# Changing a nanobody against an Adlercreutzia nucleotidyltransferase domain

The target was a nucleotidyltransferase domain-containing protein from uncultured Adlercreutzia sp., or possibly one domain of it: MAKIEKRYPLSLSDEYLDRVIDSIVGAVDTEQIYVFGSYARGEETPASDLDLYVVTDDDRGRFKCMDDIAWALMWMDMPKDVLANTVEEFNTRRKTLSAVESMVDREGVLLYG

The starting binder was a nanobody of 121 residues: QVQLVESGGRLVQTGGSLRLSCAASGDTFGIVSMGWFRQAPGKEREFVAAIKWNGDSTYYADSVAGRFTISRDNAKNTVALQMNSLKPEDTAIYYCAAFAFTRSGRLKDYWGQGTQVTVSS

Predicted complex (target, then binder):
């Protein structure tokens, strides 16, 4: 079995994060997954959302991808926010200071990809 | 801005049946799925069942499959959980949850405050 490189945000177990990754990757054609926001900055509280950004070039479209990711994550018992976009949109919007993608670019922790 | 209110929890005997209901209010147009979790005393909250809001897809935890049925009424913005063949291990606070698009285009979950189900032997 090949060695798998892992990347983790600070305060969730490896097992929990692996299940999140597997759920998303099983639902849509996934290029990258980032954790951003308070979890990525180490500032989270018990009430904080886990902020997830999924980079996908799946041909079903952005909203259908987000819907399918949400369905795959229904098992999660913690607060969460999910965003998804294509590689092209991510690369364009990460250069725009007001876009959430610029925050992901600056502070995101790469979870997969 | 989705508010969820559960109802219907009560004491029932082993082998009995119970129907829970969850009413959604607020910005409900963005709801894509709803479901139920439960938490027994001293245990972690666990997934029970989910239903897609605009389709027929359902999903059940193995521990309740065949005994529980989730259903929805989009006109009333409600989801229901029919619980049959209840066992003492089904005793828990049952929470309603919803996954919904926000006005900014993010998908976010929302939670109710819970309703107590107690199954006596």
């Amino acid at each position: 079995m090949a060695k798998i490189e892992k990347r983790y945000p600070l305060s969730l177990s490896d097992e929990y994060l692996d299940r999140v990754i597997d759920s998303i990757v099983g639902a849509v054609d996934t290029e990258q997954i980032y954790v951003f926001g308070s979890y990525a900055r180490g500032e989270e509280t018990p009430a904080s959302d886990l902020d997830l950004y999924v980079v996908t070039d799946d041909d079903r479209g952005r909203f259908k991808c987000m819907d399918d990711i949400a369905w795959a994550l229904m098992w999660m018992d913690m607060p969460k926010d999910v965003l998804a976009n294509t590689v092209e949109e991510f690369n364009t919007r990460r250069k725009t200071l007001s876009a959430v993608e610029s925050m992901v670019d600056r502070e995101g922790v790469l979870l997969y990809g | 801005q989705v508010q969820l209110v559960e109802s219907g929890g009560r004491l029932v005997q082993t082998g009995g049946s119970l129907r829970l209901s969850c009413a959604a209010s607020g910005d409900t147009f963005g709801i894509v799925s709803m479901g139920w979790f439960r938490q027994a005393p001293g245990k972690e909250r666990e997934f029970v069942a989910a239903i897609k809001w605009n389709g027929d897809s359902t999903y059940y935890a193995d521990s309740v499959a065949g005994r529980f049925t989730i259903s929805r009424d989009n006109a009333k913005n409600t989801v229901a959980l029919q619980m049959n063949s209840l066992k003492p291990e089904d005793t828990a606070i049952y929470y309603c949850a919803a996954f919904a698009f926000t006005r900014s285009g993010r998908l976010k979950d929302y939670w109710g405050q819970g309703t107590q189900v107690t199954v006596s032997s």

The site spanned a target helix carrying Met66, Asp67, Ala70 and Trp71, the loop from Met74 to Pro79, and a strand from Lys80 to Leu83. The nanobody's CDR1 and CDR2 faced the helix, its framework covered the loop, and CDR3 reached both helix and strand. Numbering is sequential along each chain and follows no antibody scheme.

All structures were computed, and each change's effect was inferred from those models rather than measured. Each mutant was built on the running best and compared with it.

## 1. Ser33 to Phe

Ser33, in the binder's CDR1, rested against the target's Trp71. With Phe there, the mutant came out behind in the prediction. The ring also reached target Ala70 and Met74, but may have been too bulky to sit comfortably so close to the helix.

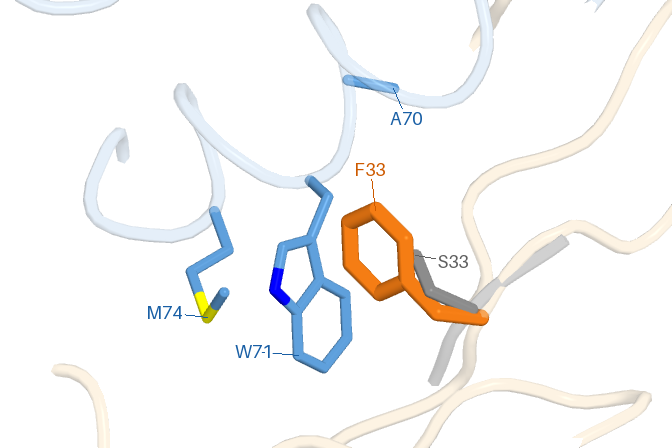
Ser33 to Phe beside Ala70, Trp71 and Met74, with the old side chain gray, the new one orange and target residues blue. Throughout, dashed lines are the polar contacts of just the one model drawn; some don't hold up in repeat predictions, and the text doesn't count them.

## 2. Phe99 to Arg

In CDR3, Phe99 lay against the target's Ala70, Met74 and Lys80. The prediction put the Arg mutant behind. Arg hydrogen-bonded to the Ala70 backbone but left Met74, and binder Asp109 lost its hydrogen bond to the Lys80 backbone. A positive charge beside Lys80 was probably a poor substitute for the ring.

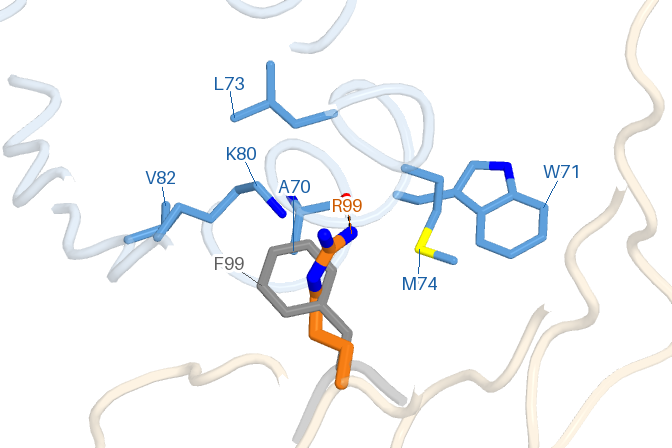
Phe99 to Arg, with target Ala70, Met74 and Lys80.

## 3. Asp109 to Arg

Asp109, in CDR3, touched the target's Pro79, formed a salt bridge and a hydrogen bond with Lys80, and sat near the like-charged Asp49. Arg came out far behind in the prediction. It traded those contacts for a hydrogen bond to the target's Met76 backbone, while binder Leu107 lost its backbone bond to target Val82. The long side chain seemed to unsettle CDR3 along the strand.

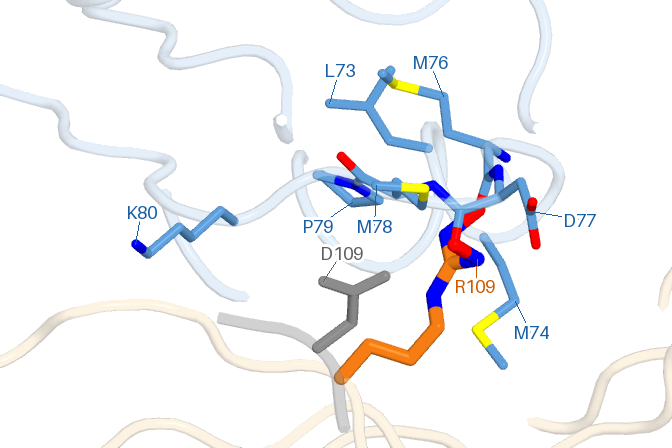
Asp109 to Arg, with target Met76, Pro79 and Lys80.

## 4. Phe99 to His

His replaced the binder ring that met target Ala70, Met74 and Lys80. This mutant finished about level in the prediction, and Phe stayed. His kept those partners and added hydrogen bonds to Lys80 and the Ala70 backbone, suggesting that a flat ring suited this spot even when polar.

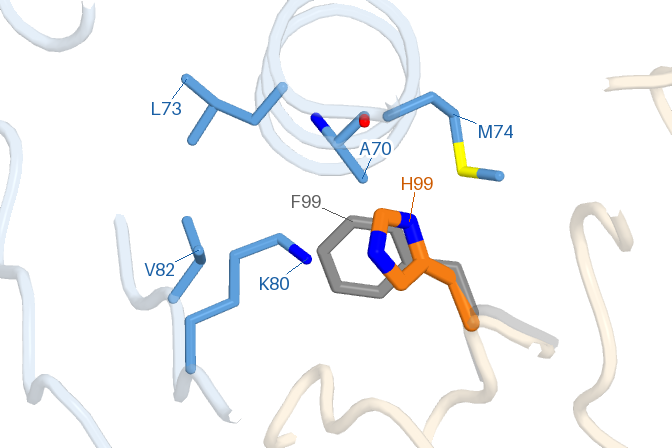
Phe99 to His, with target Ala70, Met74 and Lys80.

## 5. Ala50 to Trp and Leu107 to Val

CDR2's Ala50 touched target Trp71 and Met74. CDR3's Leu107 met target Met66, Ala70 and Val82, pairing backbones with the last. Together, the changes fell far behind in the prediction. The binder could not be placed reliably, so there were no new contacts to interpret. Trp may have been too large or Val too short, but neither was tested alone.

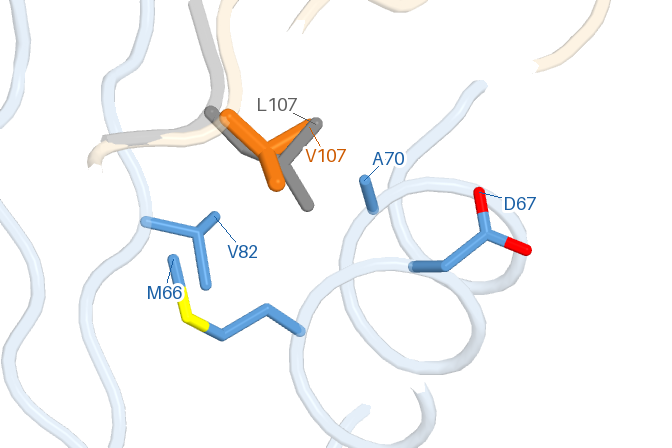
Leu107 to Val, with target Met66, Ala70 and Val82.

## 6. Thr58 to Val

Thr58, in CDR2, only grazed the target's Trp71. Val made little difference to the prediction and was not kept. It is shaped much like Thr and remained just as peripheral.

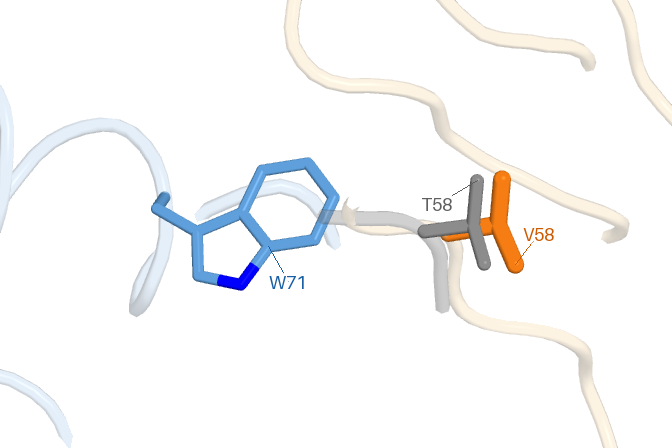
Thr58 to Val near target Trp71.

## 7. Asp109 to Ser

This change removed the binder carboxylate that paired with target Lys80 and lay near target Asp49. The mutant came out far ahead in the prediction and became the running best. Ser109 gave up the salt bridge but gained a backbone-to-backbone hydrogen bond with Lys80, and binder Trp111 reached target Met78. A small, neutral residue probably let CDR3 settle against the strand while removing the repulsion from Asp49.

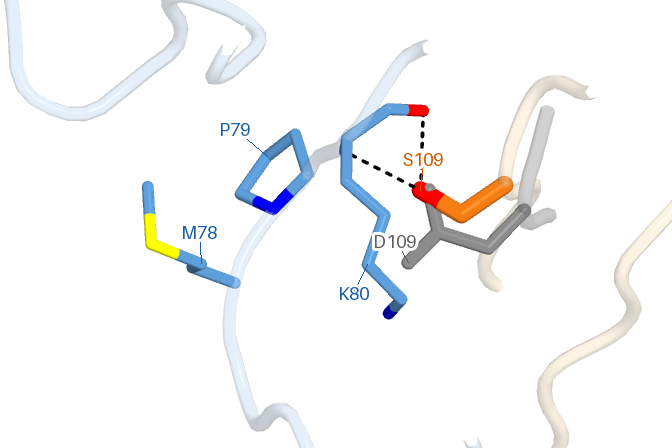
Asp109 to Ser, with target Met78, Pro79 and Lys80.

## 8. Met34 to Ile

Met34, in CDR1, brushed the target's Met74. The Ile mutant landed behind in the prediction. Ile made no consistent target contact, and binder Phe99 lost touch with target Leu73. This position usually points into a nanobody's core, so the branched side chain may have shifted the loops indirectly.

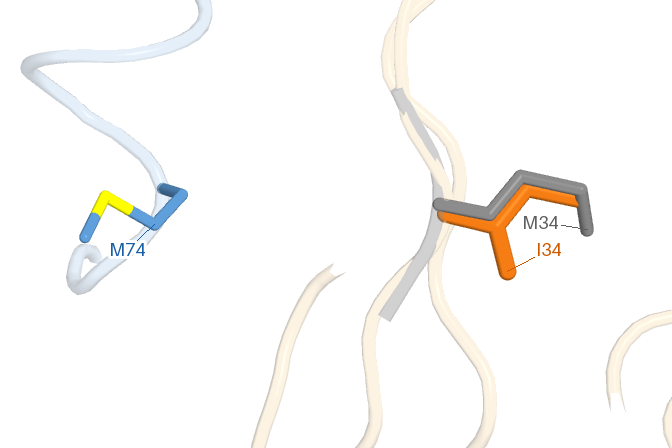
Met34 to Ile near target Met74.

## 9. Lys52 to Arg

CDR2's Lys52 leaned on target Trp71, close to the like-charged Lys64. Arg moved ahead in the prediction and joined Ser109 in the running best. It kept both neighbours and added salt bridges to target Asp67 and Asp68. Its longer reach and broad charged tip likely let it engage acids that Lys had missed.

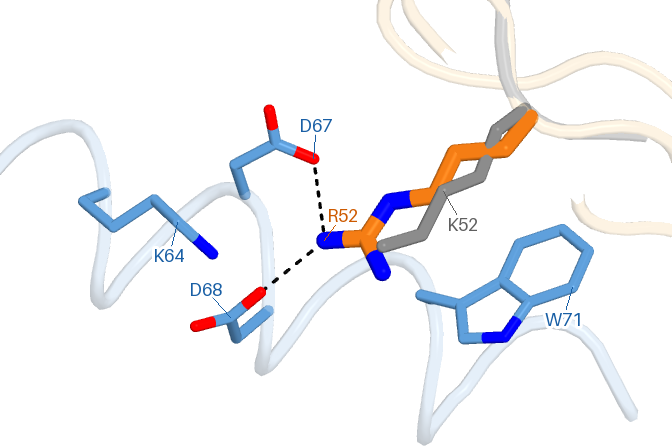
Lys52 to Arg, with target Lys64, Asp67, Asp68 and Trp71.

## 10. Phe99 to Leu

By now, binder Phe99 touched target Ala70, Leu73, Met74, Lys80 and Val82. Leu came out behind in the prediction, holding on to only Ala70 and Lys80. Since His had been tolerated, ring shape appeared to matter more here than hydrophobicity alone.

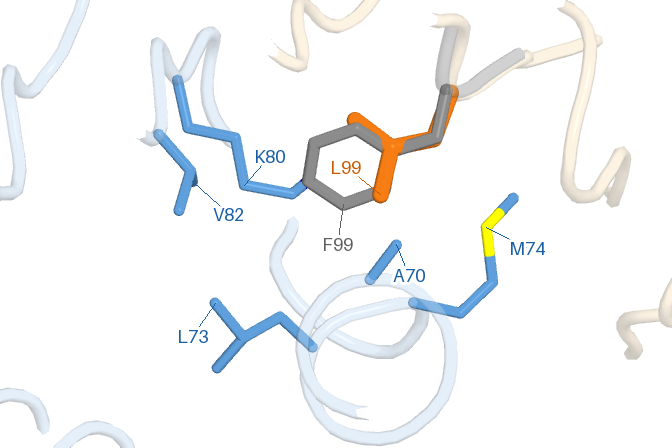
Phe99 to Leu, with target Ala70, Leu73, Met74, Lys80 and Val82.

## 11. Leu107 to Phe

Binder Leu107 sat among target Met66, Ala70 and Val82. The prediction placed the Phe mutant far behind. The backbone bond to Val82 survived, but the ring lay away from that residue, toward target Phe63 and Asp67. The space between helix and strand probably fitted Leu closely, leaving little room for a ring.

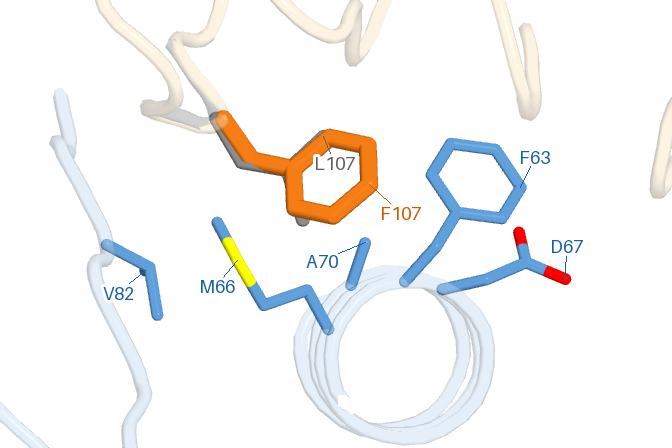
Leu107 to Phe, with target Phe63, Met66, Asp67, Ala70 and Val82.

## 12. Lys108 to Val

Lys108, in CDR3, formed a salt bridge with the target's Asp49. With Val, the prediction was about even, and Lys remained. Val only skimmed target Asp49, Lys80 and Asp81, so the lost bridge had apparently contributed little, as is common for charges exposed to water.

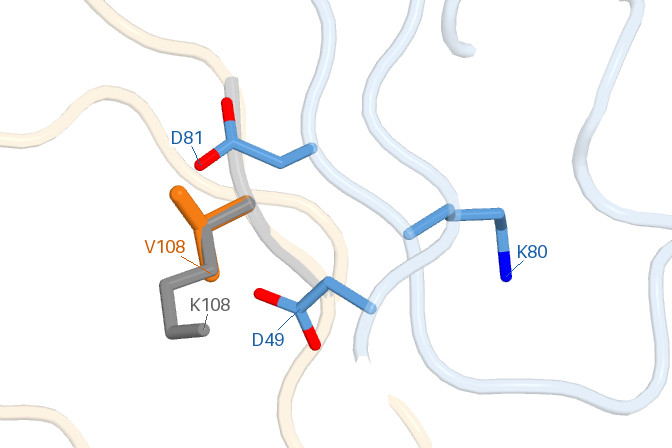
Lys108 to Val, with target Asp49, Lys80 and Asp81.

## 13. Ser57 to Asp

CDR2's Ser57 lay against target Trp71. The Asp mutant drew roughly level in the prediction and was set aside. It kept that contact, and its charge found no partner on the target.

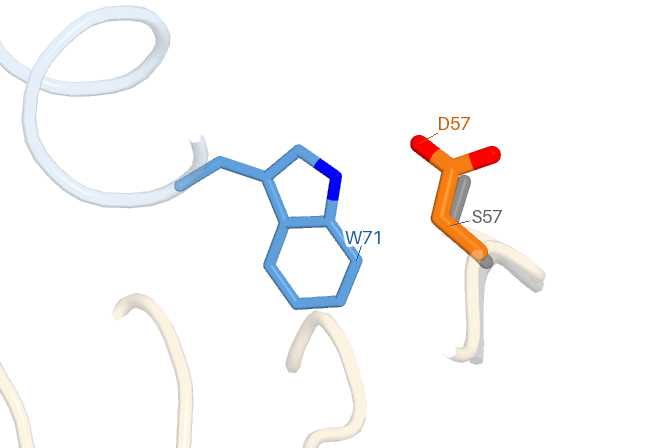
Ser57 to Asp beside target Trp71.

## 14. Ser109 to Glu

Binder Ser109 nestled against target Lys80 and hydrogen-bonded to its backbone. Glu dropped far behind in the prediction. It restored a salt bridge to Lys80 but lost the backbone bonds, while binder Phe99 slipped off target Leu73 and Val82. As with Arg, a long side chain seemed incompatible with a close approach to the strand.

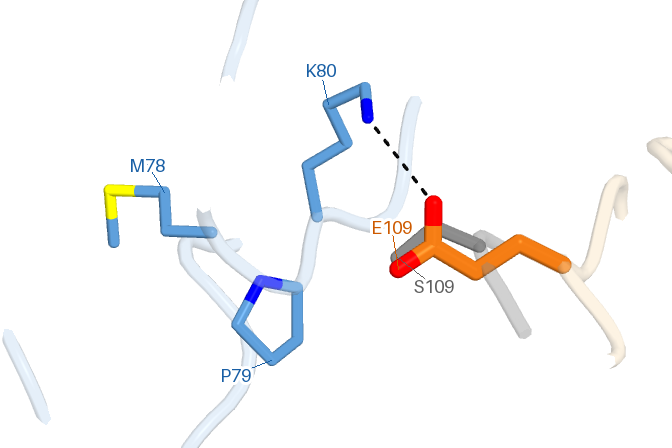
Ser109 to Glu, with target Met78, Pro79 and Lys80.

## 15. Val32 to Ser and Ser33 to Val

In CDR1, Val32 touched target Asp67, while Ser33 met Trp71 and Met74. The pair came out ahead in the prediction, and both entered the running best. Ser32 hydrogen-bonded to Asp67, Val33 lay against Ala70 and Trp71, and binder Arg52 made closer contact with target Asp68. The swap plausibly matched polar with polar and nonpolar with nonpolar, though neither change could be credited alone.

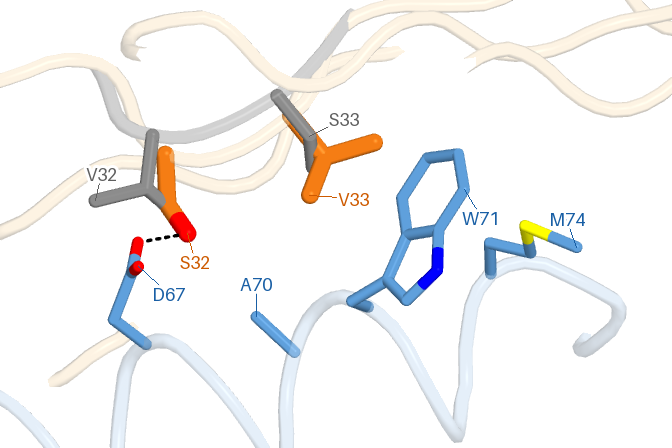
Val32 to Ser and Ser33 to Val, with target Asp67, Ala70, Trp71 and Met74.

## 16. Ser32 to Tyr

The binder's new Ser32 hydrogen-bonded to target Asp67. Changing it to Tyr put the mutant behind in the prediction. The ring spread over target Met66, Asp67 and Ala70 without that bond, and binder Phe99 lost target Val82. The added surface apparently did not repay those losses.

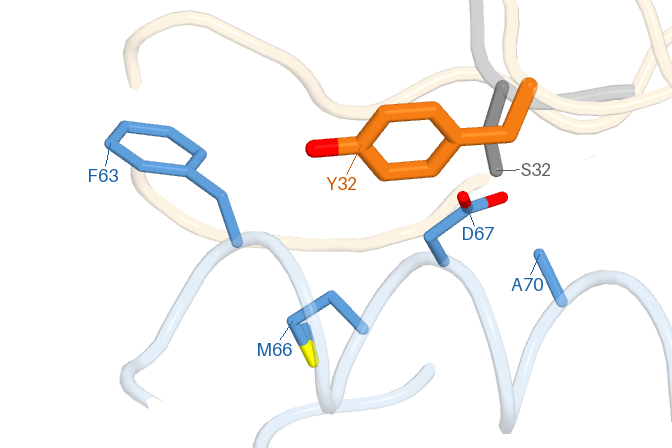
Ser32 to Tyr, with target Met66, Asp67 and Ala70.

## 17. Arg106 to Ser

CDR3's Arg106 made a salt bridge with target Asp81. Ser left the prediction about where it was, so Arg stayed. Ser hydrogen-bonded to Asp81 and touched target Leu83, while the backbone of binder Gly105 bonded to target Arg62. These contacts may have offset the missing bridge.

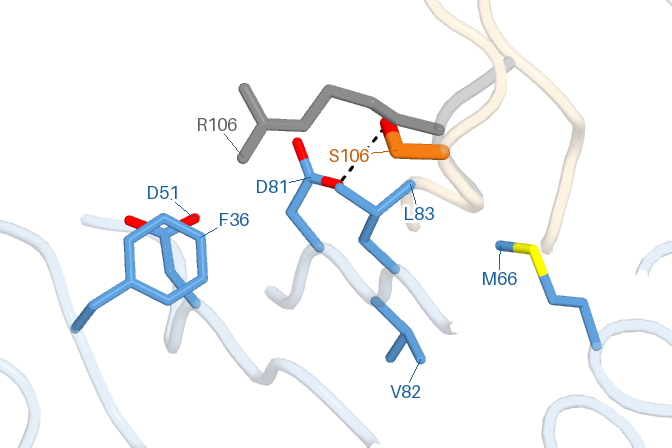
Arg106 to Ser, with target Asp51, Asp81 and Leu83.

## 18. Ser32 to Lys and Ile51 to Ala

Binder Ser32 was bonded to target Asp67, and CDR2's Ile51 made only glancing contact with Trp71. The double mutant roughly tied in the prediction and was not carried forward. Lys32 formed a salt bridge with Asp67, and Ala51 stayed marginal. One polar link may have stood in for another, although opposing effects of the two changes could not be excluded.

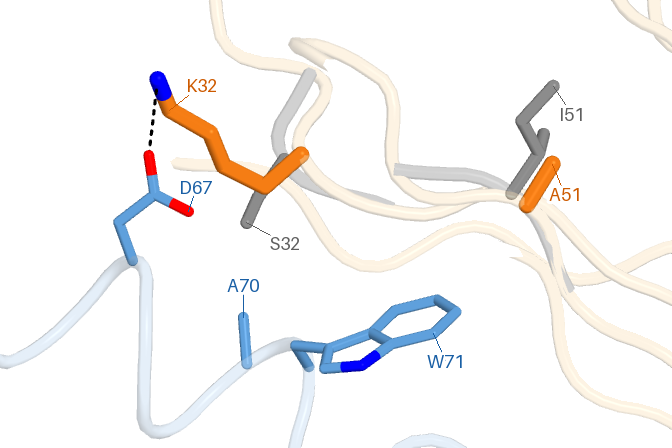
Ser32 to Lys and Ile51 to Ala, with target Asp67, Ala70 and Trp71.

## 19. Tyr59 to His and Phe101 to Tyr

CDR2's Tyr59 touched target Trp71 and Met74, and CDR3's Phe101 lay on Phe63 and Met66. This mutant came out neither clearly ahead nor behind in the prediction, and the running best stood. Tyr101 added hydrogen bonds to Asp67 and the Phe63 backbone, but His59 lost Met74 and binder Arg52 lost its bridge to Asp67. Gains and losses may have cancelled.

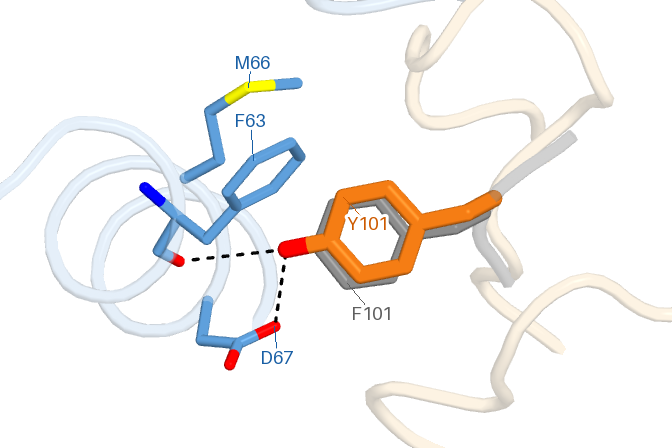
Phe101 to Tyr, with target Phe63, Met66 and Asp67.

## The final design

Mutant 15 was the overall best, carrying Val32 to Ser, Ser33 to Val, Lys52 to Arg and Asp109 to Ser. It came out far ahead of the start in the prediction, with a confidently modelled interface, though whether it really binds is unknown.

Its sequence was: QVQLVESGGRLVQTGGSLRLSCAASGDTFGISVMGWFRQAPGKEREFVAAIRWNGDSTYYADSVAGRFTISRDNAKNTVALQMNSLKPEDTAIYYCAAFAFTRSGRLKSYWGQGTQVTVSS

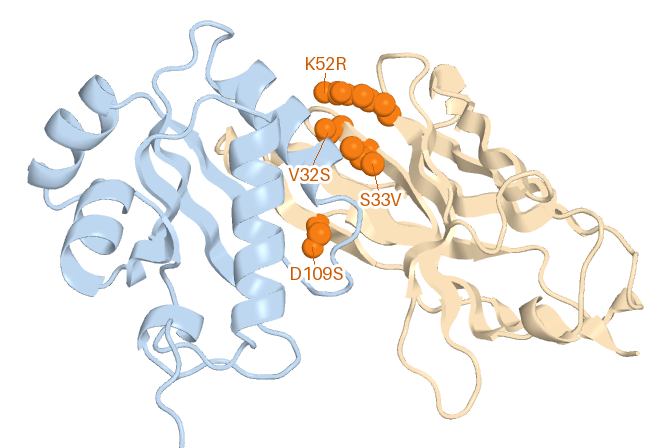
The final complex, with the target pale blue, the binder pale orange and side chains that differ from the start as orange spheres.

## What this target wants

Along the target's strand, the predictions favored backbone pairing, from binder Leu107 to Val82 and from Ser109 to Lys80. Small, neutral Ser did best at 109, and Leu appeared to be the right size at 107. Nearby, position 99 favored a ring, Phe or His, between helix and strand.

On the helix, they favored Arg at binder position 52 to reach target Asp67 and Asp68, along with polar Ser32 and compact, nonpolar Val33 as a pair. Binder Ala50, Ser57 and Tyr59 surrounded target Trp71, and Phe101 covered Phe63 and Met66. Framework residues Phe37, Phe47 and Trp111 lay over the target's loop, but were never varied.

The predictions argued against long charged residues at binder position 109, Arg or Leu at 99, Ile at 34, and large rings at 32, 33 or 107. Positions 57, 58, 106 and 108 tolerated the changes tried. Extra contacts or salt bridges were no guarantee of progress: the largest predicted gain gave up a salt bridge and added backbone pairing.